The target was DUF4314 domain-containing protein.

Target sequence: MSCPDRKTVERLRAEYPVGCRIVLDEMDDKQAPKIGTQGTCMGVDDAGSIMVSRDSGGSLNVAYGADSCHRVASEGEIKESLDHLGKTRQTGPRCPRCGAKPDCYDHQQQALSRRADIQVCNRCGNIEAMEDFAGNKSLLADWAIVKAGWVE

Starting binder sequence: SLNLKNPADIIEVFRQGLAEFGVIESYEESETELLIFVKLKDPKDPSVEKRIRDKAADHLGDPIKIQVTAQNPSRIVISLDIKDLFKLFSRLN

Folding the sequences together gives this model.
Amino acid sequence: MSCPDRKTVERLRAEYPVGCRIVLDEMDDKQAPKIGTQGTCMGVDDAGSIMVSRDSGGSLNVAYGADSCHRVASEGEIKESLDHLGKTRQTGPRCPRCGAKPDCYDHQQQALSRRADIQVCNRCGNIEAMEDFAGNKSLLADWAIVKAGWVE
Amino acid sequence: SLNLKNPADIIEVFRQGLAEFGVIESYEESETELLIFVKLKDPKDPSVEKRIRDKAADHLGDPIKIQVTAQNPSRIVISLDIKDLFKLFSRLN
């Protein structure tokens, strides 16, 4: 078993600051909490373990080299990442909001989103308009590209 | 989040979006348009039609246009072109 060096622990502490939100991706233990368990990071120890206070109560440690997790980004952080993708990236084949291929006019990525500086398909543009009119905005966290993990 | 799979979903969007102005009494769908009949909460407010038109222009914009017509001092009709509705109901599945 190899412990991470000091440089790696320092990188992990920068990547997982105290207070950040965590989602469990994998644990090498048959009795581990369910994949998708959420909690709050309490810090990274000298062995590189990410210490997590679970939302359901209790704790877990995400062990370096054996387990994995990722941060749940805030809506503001997601917006910044989407804005960068829209500004600097060639358009991908799928709508970032719904994931639809551009197989018809409604799925062509021609509408500027009202949520971030990035194009979405024409159908998603209409859905955003109706959400604004009704006063019921969906979360950026629910966008297909965000669920895929590309913007974190 | 909104799930716009059928005309009833559109009526629910308008019920929520118009709640500050009035109550939807009924709606009628024809080959060319959707008509929404609204009883105003404050029929004495002379600005209500303009405020509805402004809210729709601000949020619904060019792809989804509405027309607002007074029936009488306490009731209005909101009209949508059925072609605009079809843009909202394009099937994904």

All structures and binding effects described here were computed predictions, not experimental measurements.

## Design 1: Leu88→Met

With Leu88→Met, in the binder's third helix, predicted affinity was retained from the starting design. Leu88 had rested against the target's Asn126 and Met130 and made a backbone hydrogen bond to its Arg123. Methionine kept only the Asn126 contact, but the binder's neighboring Phe89 took over the other two. That handover may explain why little changed, and the mutation was not kept.

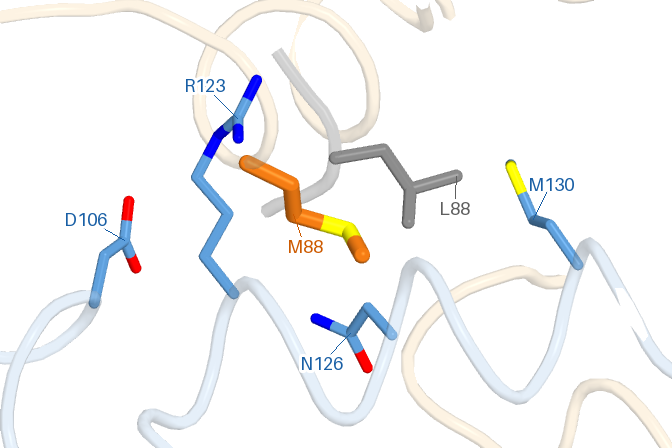
Leu88→Met near the target's Asp106, Arg123, Asn126 and Met130, with the old side chain in gray, the new one in orange and target residues in blue. Only one of the repeated predictions is pictured each time, with dashes for its possible hydrogen bonds; only those that persist from model to model count as bonds in the text.

## Design 2: Val13→Ala

Introducing Val13→Ala into the first helix left the modelled grip on the target about the same. Valine had leaned on the target's Met130, whereas alanine only grazed Met130, Phe133 and Ala134. The binder's Leu2 and Ile10 also lost their hold on Met130, but its Phe14 gained one, and its Leu60 reached the target's Ala129. Nearby hydrophobic residues apparently made up for the smaller side chain. Val13 stayed.

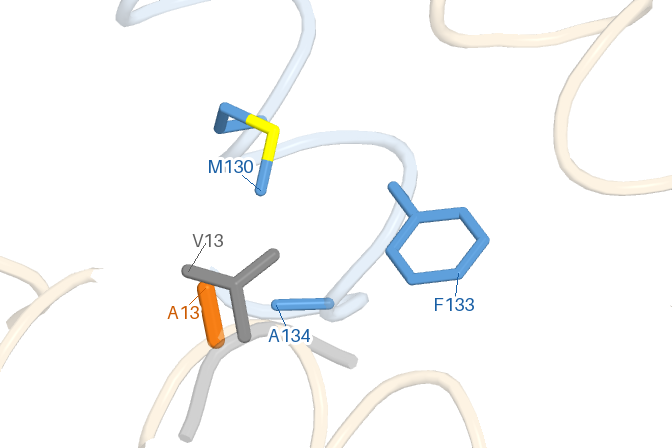
Val13→Ala beside the target's Met130, Phe133 and Ala134.

## Design 3: Phe14→Val

Following Phe14→Val, predicted affinity decreased relative to the best design so far, still the starting sequence. Phe14, in the first helix, had lain against the target's Phe133, and the variant could not be placed reliably on the target. A short, branched valine probably could not replace the reach and broad surface of an aromatic ring. Phe14 was retained.

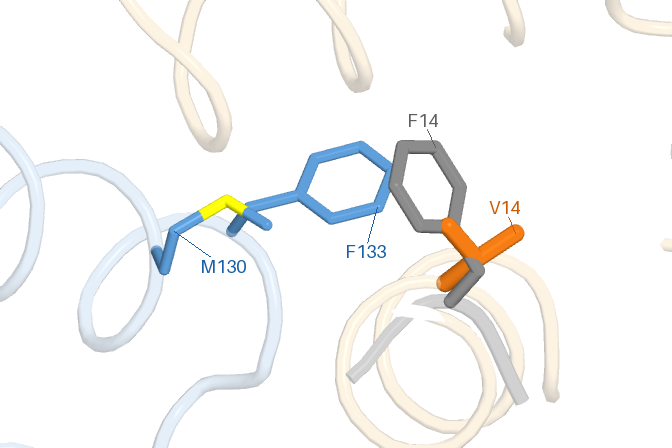
Phe14→Val laid onto the earlier pose, with the target's Met130 and Phe133.

## Design 4: Gly17→Ser

The sequence containing Gly17→Ser was predicted to bind more loosely and was dropped. Gly17, also in the first helix, had just brushed the target's Phe133 and Ala134. With serine, no dependable binding arrangement emerged. Glycine may have mattered for the room it left, since even a small polar side chain could crowd those two nonpolar residues.

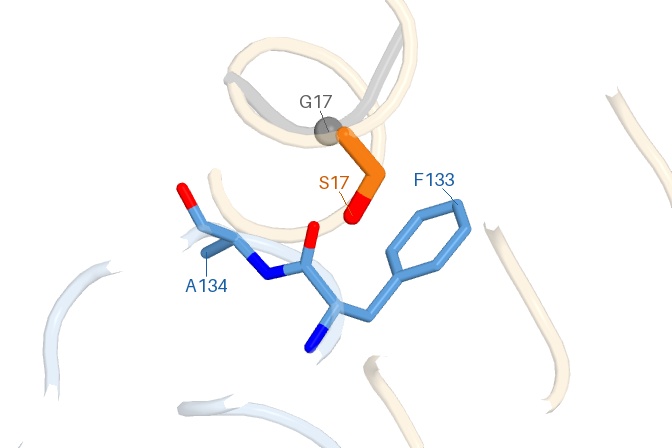
Gly17→Ser laid onto the earlier pose, next to the target's Phe133 and Ala134.

## Design 5: Lys5→Glu

With Lys5→Glu, computed affinity improved over the best design so far. Lys5, in the binder's N-terminal loop, had made no lasting contact, while glutamate formed a salt bridge with the target's Arg123. The binder also shifted, and its Leu2 traded the target's Glu131 for Ile127. Replacing a positive charge with a negative one near an arginine was the likely source of the gain. Glu5 was carried forward.

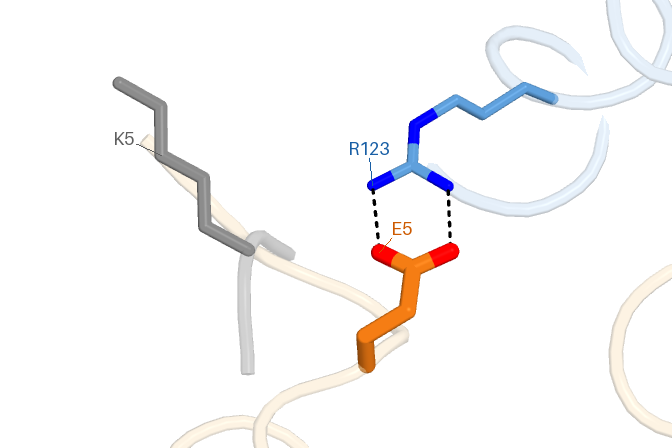
Lys5→Glu and the target's Arg123, with the old binder laid onto the new pose.

## Design 6: Pro63→Leu

Adding Pro63→Leu to the Glu5 design left its predicted grip essentially unchanged. Pro63, in the second helix, had no consistent contact with the target, but leucine reached the target's Asn126. The pose moved, bringing the binder's Arg91 against the target's Asp106 while separating its Leu2 from Ile127 and its Leu18 from Phe133. Gains and losses seemed to cancel, and the mutation was not adopted here.

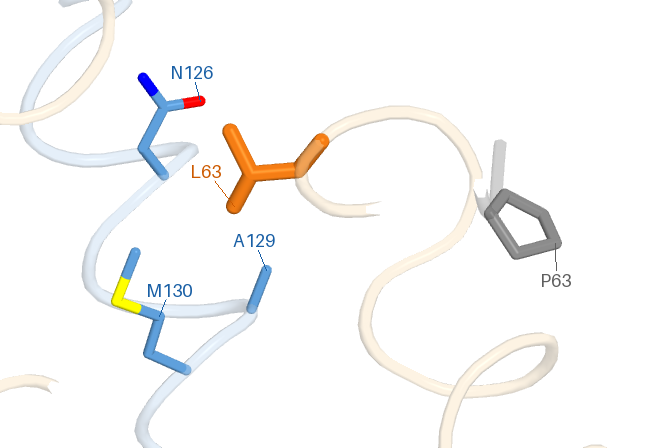
Pro63→Leu near the target's Asn126, Ala129 and Met130, with the old binder laid onto the new pose.

## Design 7: Leu85→Val

After Leu85→Val, modelled affinity fell below that of the best design so far. Leu85, in the third helix, had only skimmed the target's Asn126 and Met130, and valine lost even that. The binder shifted, with its Leu2 moving from the target's Ile127 back to Glu131. Such faint contacts hardly explained the decline, though valine's shorter reach or poorer fit in a helix may have contributed. Leu85 stayed.

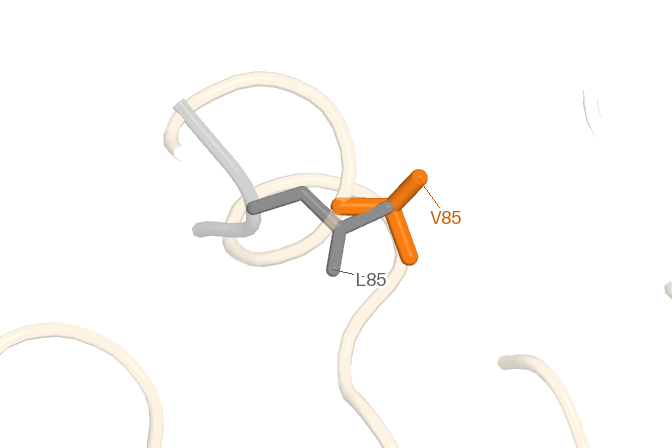
Leu85→Val, with the old binder laid onto the new pose and no target residue close enough to show.

## Design 8: His59→Trp and Leu60→Met

The sequence containing His59→Trp and Leu60→Met was predicted to bind far more loosely, and both mutations were discarded. In the second helix, His59 had made a backbone hydrogen bond to the target's Arg114 and nestled against its Asp132 and Phe133. Leu60 had covered the target's Ala129, Met130 and Phe133. The variant had no trustworthy docked structure. Tryptophan may have been too bulky, or methionine too flexible to replace leucine's fit, but this design could not separate the two.

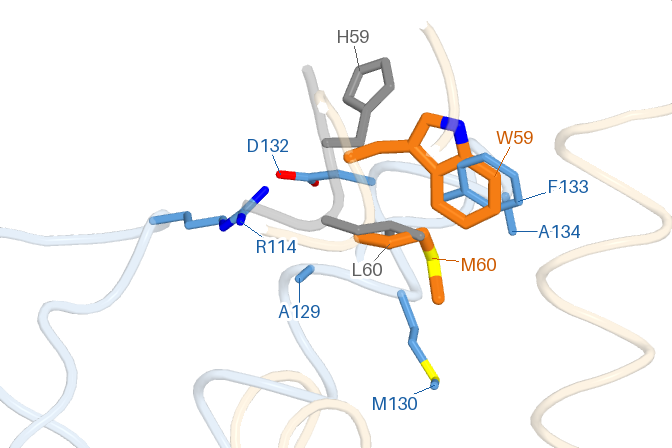
His59→Trp and Leu60→Met laid onto the earlier pose, with the target's Arg114, Ala129, Met130, Asp132 and Phe133.

## Design 9: Ser26→Gly

With Ser26→Gly, predicted affinity stayed level with the best design so far. This position lay in the binder's first strand, and neither serine nor glycine engaged the target. Glycine can destabilize a strand, but no such cost showed in the outcome. Ser26 was left in place.

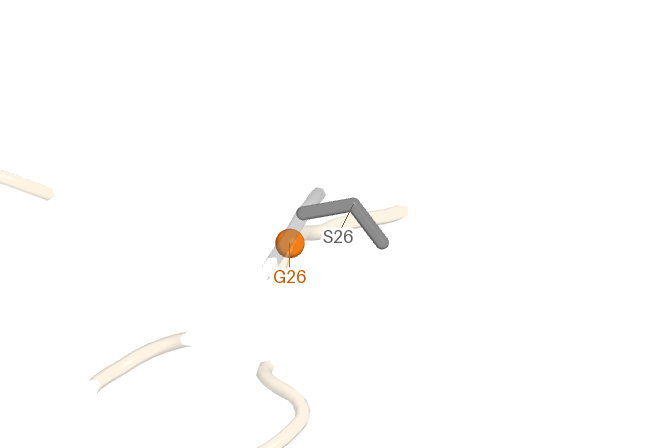
Ser26→Gly, with no target residue close enough to show.

## Design 10: Leu2→Val and Leu88→Met

Grafting Leu2→Val and Leu88→Met onto the best design so far made little difference to its computed grip. Leu2, in the N-terminal loop, had sat against the target's Ile127 and Met130, and valine held neither. Leu88 had by now only a glancing contact with the target's Asn126, whereas methionine met its Asp106. In the shifted pose, the binder's Ile64 also reached Asn126. The new contacts may have offset the lost hydrophobic ones. Neither mutation was kept.

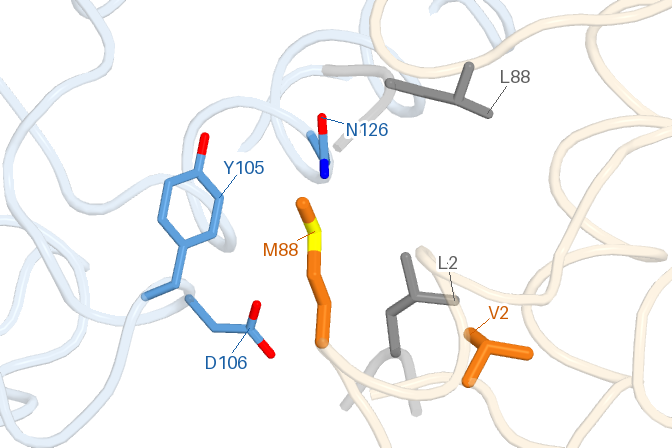
Leu2→Val and Leu88→Met, with the target's Tyr105, Asp106 and Asn126 and the old binder laid onto the new pose.

## Design 11: Ile10→Phe

Following Ile10→Phe in the first helix, predicted affinity decreased. Phenylalanine pressed against the target's Met130, which isoleucine had only grazed in the best design so far. However, the binder shifted, and its Leu2 and Leu4 both came off the target's Ile127, with Leu2 moving to Glu131. The larger ring seemed to gain one contact at the expense of the N-terminal loop's hydrophobic fit. Ile10 stayed.

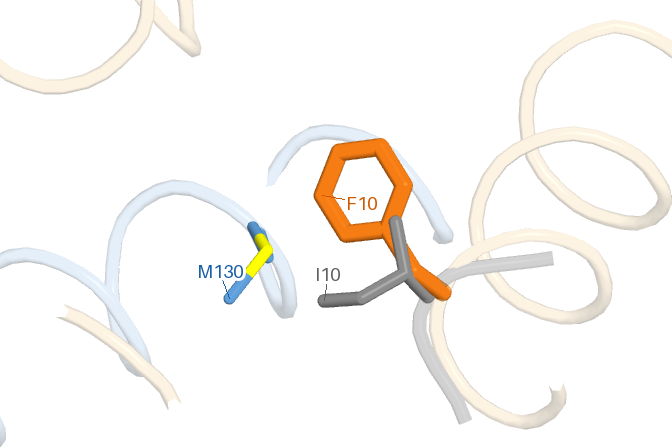
Ile10→Phe beside the target's Met130.

## Design 12: Leu85→Phe

The sequence containing Leu85→Phe was predicted to bind about as tightly as the best design so far. Phenylalanine settled against the target's Met130, where leucine had made only light contact with Met130 and Asn126. Taken with the valine result, this suggested that position 85 needed a side chain about as long as leucine but gained little from more bulk. The mutation was not taken forward.

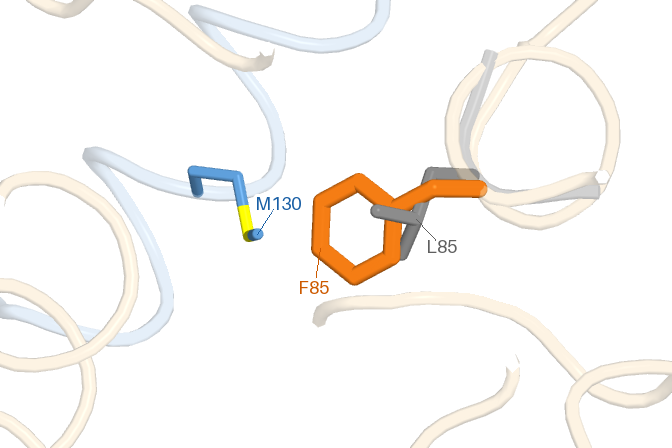
Leu85→Phe beside the target's Met130.

## Design 13: Asn3→Thr and Lys55→Val

With Asn3→Thr and Lys55→Val, modelled affinity diminished sharply. Asn3, in the N-terminal loop, had hydrogen-bonded to the target's Arg123, and Lys55, in the second helix, had lain along its Phe133. The variant's position on the target was too uncertain to interpret. Threonine may have missed the hydrogen bond, and valine lacks the long carbon chain that lets lysine cover a ring. Either or both could have been responsible, and both were dropped.

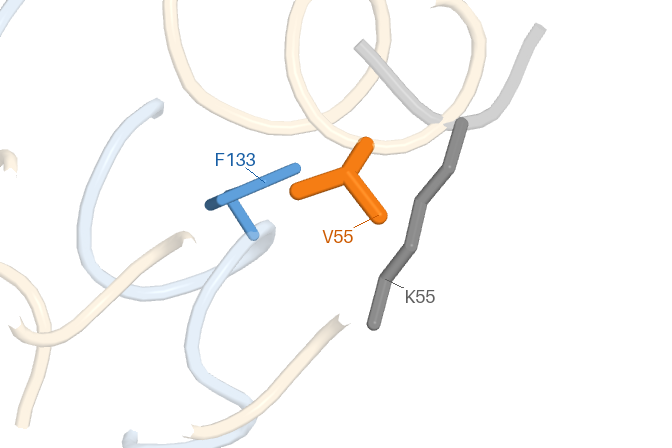
Lys55→Val laid onto the earlier pose, with the target's Phe133.

## Design 14: His59→Ile

Placing His59→Ile in the best design so far greatly loosened its predicted grip. Histidine's contacts with the target's Arg114, Asp132 and Phe133 gave way to a complex that could not be modelled with confidence. This time the mutation stood alone, showing that a change at position 59 was enough for a large loss. A compact, flat, polar ring probably suited this partly charged site better than either isoleucine or tryptophan. His59 was retained.

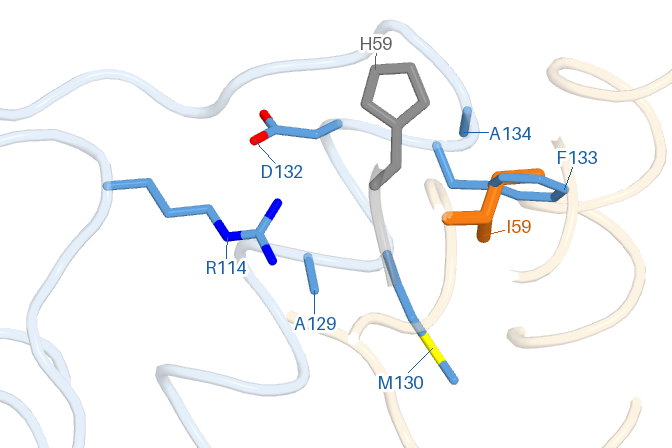
His59→Ile laid onto the earlier pose, with target residues including Arg114, Asp132 and Phe133.

## Design 15: Leu88→Met and Ser90→Pro

Following Leu88→Met and Ser90→Pro, computed affinity increased over the best design so far. Where leucine had merely brushed the target's Asn126, Met88 lay against it and formed a backbone hydrogen bond with it. In the C-terminal loop, Ser90 no longer had a stable partner, but proline rested on the target's Asp106. As the pose shifted, the binder's Asn3 gained a backbone hydrogen bond to Arg123, and its Leu2 exchanged Ile127 for Glu131.

Proline may have stiffened the tail in a useful shape. Met88 had brought no gain in earlier designs, but Pro90 was never tried alone, so the credit belonged to the pair. Both were carried forward.

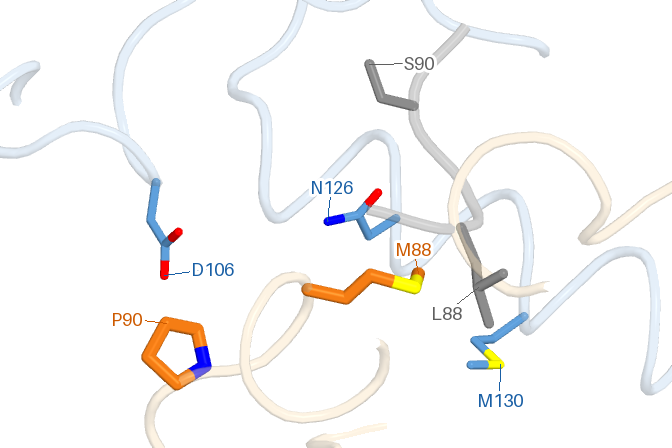
Leu88→Met and Ser90→Pro near the target's Asp106, Asn126 and Met130, with the old binder laid onto the new pose.

## Design 16: Pro63→Leu

The sequence containing Pro63→Leu, now alongside Glu5, Met88 and Pro90, was predicted to bind more tightly, and the mutation was kept. Proline had remained out of steady contact, while leucine lightly touched the target's Arg114, Asn126 and Ala129. The binder's Met88 also gained contact with the target's Met130. The same mutation had been neutral in design 6, so its value apparently depended on the new residues at 88 and 90 and the pose that came with them.

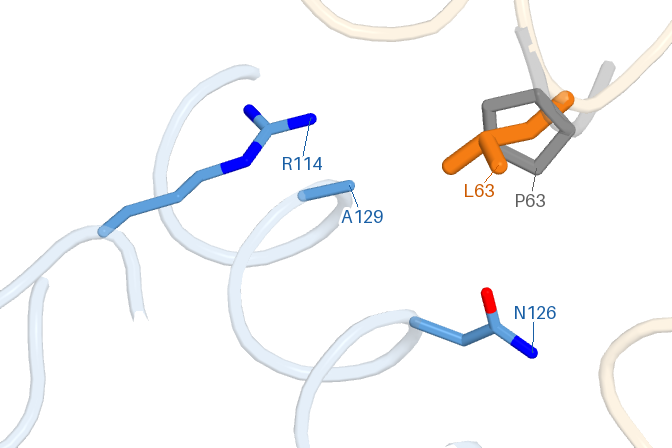
Pro63→Leu near the target's Arg114, Asn126 and Ala129.

## What the predictions favored

The best design overall was design 16, carrying Lys5→Glu, Pro63→Leu, Leu88→Met and Ser90→Pro. Its interface was modelled with confidence, and it was predicted to bind far better than the starting design.

Final binder sequence: SLNLENPADIIEVFRQGLAEFGVIESYEESETELLIFVKLKDPKDPSVEKRIRDKAADHLGDLIKIQVTAQNPSRIVISLDIKDLFKMFPRLN

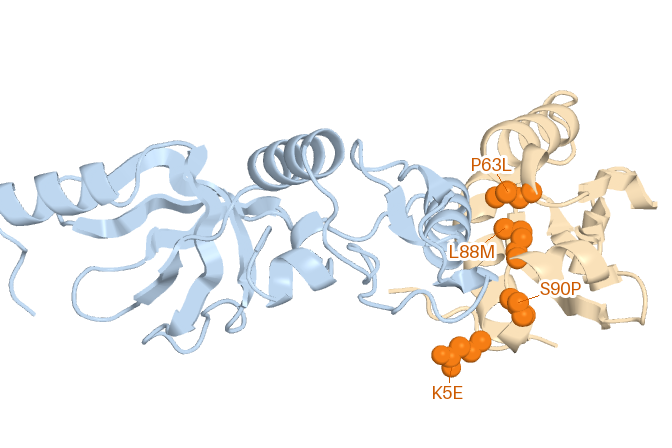
The final complex, with the target in pale blue, the binder in pale orange and the side chains that differ from the start as orange spheres.

The predictions favored hydrophobic coverage of the target's helical stretch from Asn126 to Ala134. The binder's Leu2, Leu4, Val13, Leu60, Met88 and Phe89 gathered around Met130, while its Phe14, Leu18, Lys55, His59 and Leu60 surrounded Phe133. The Phe133 side looked least forgiving, favoring an aromatic ring at 14, glycine at 17 and histidine at 59. Leu60, Lys55 and Asn3 also seemed worth keeping, though each was changed only as part of a pair.

Polar contacts lined the edges, with the binder's Asn3 meeting the target's Arg123, His59 meeting Arg114 and Gln16 meeting Asn136. Glutamate was preferred to lysine at position 5, although its salt bridge was not among the final contacts, and the binder's Arg91 ended up near the like-charged Arg123. Met88 and Pro90 were favored together, against Asn126 and Asp106, and leucine at 63 helped once they were present.

The predictions argued against shrinking Phe14 or Leu85 to valine, filling the space at Gly17, enlarging Ile10 to phenylalanine, or replacing His59 with a hydrophobic side chain. An added contact with the target's Met130 was not enough in itself, and appeared to help only when the rest of the interface held.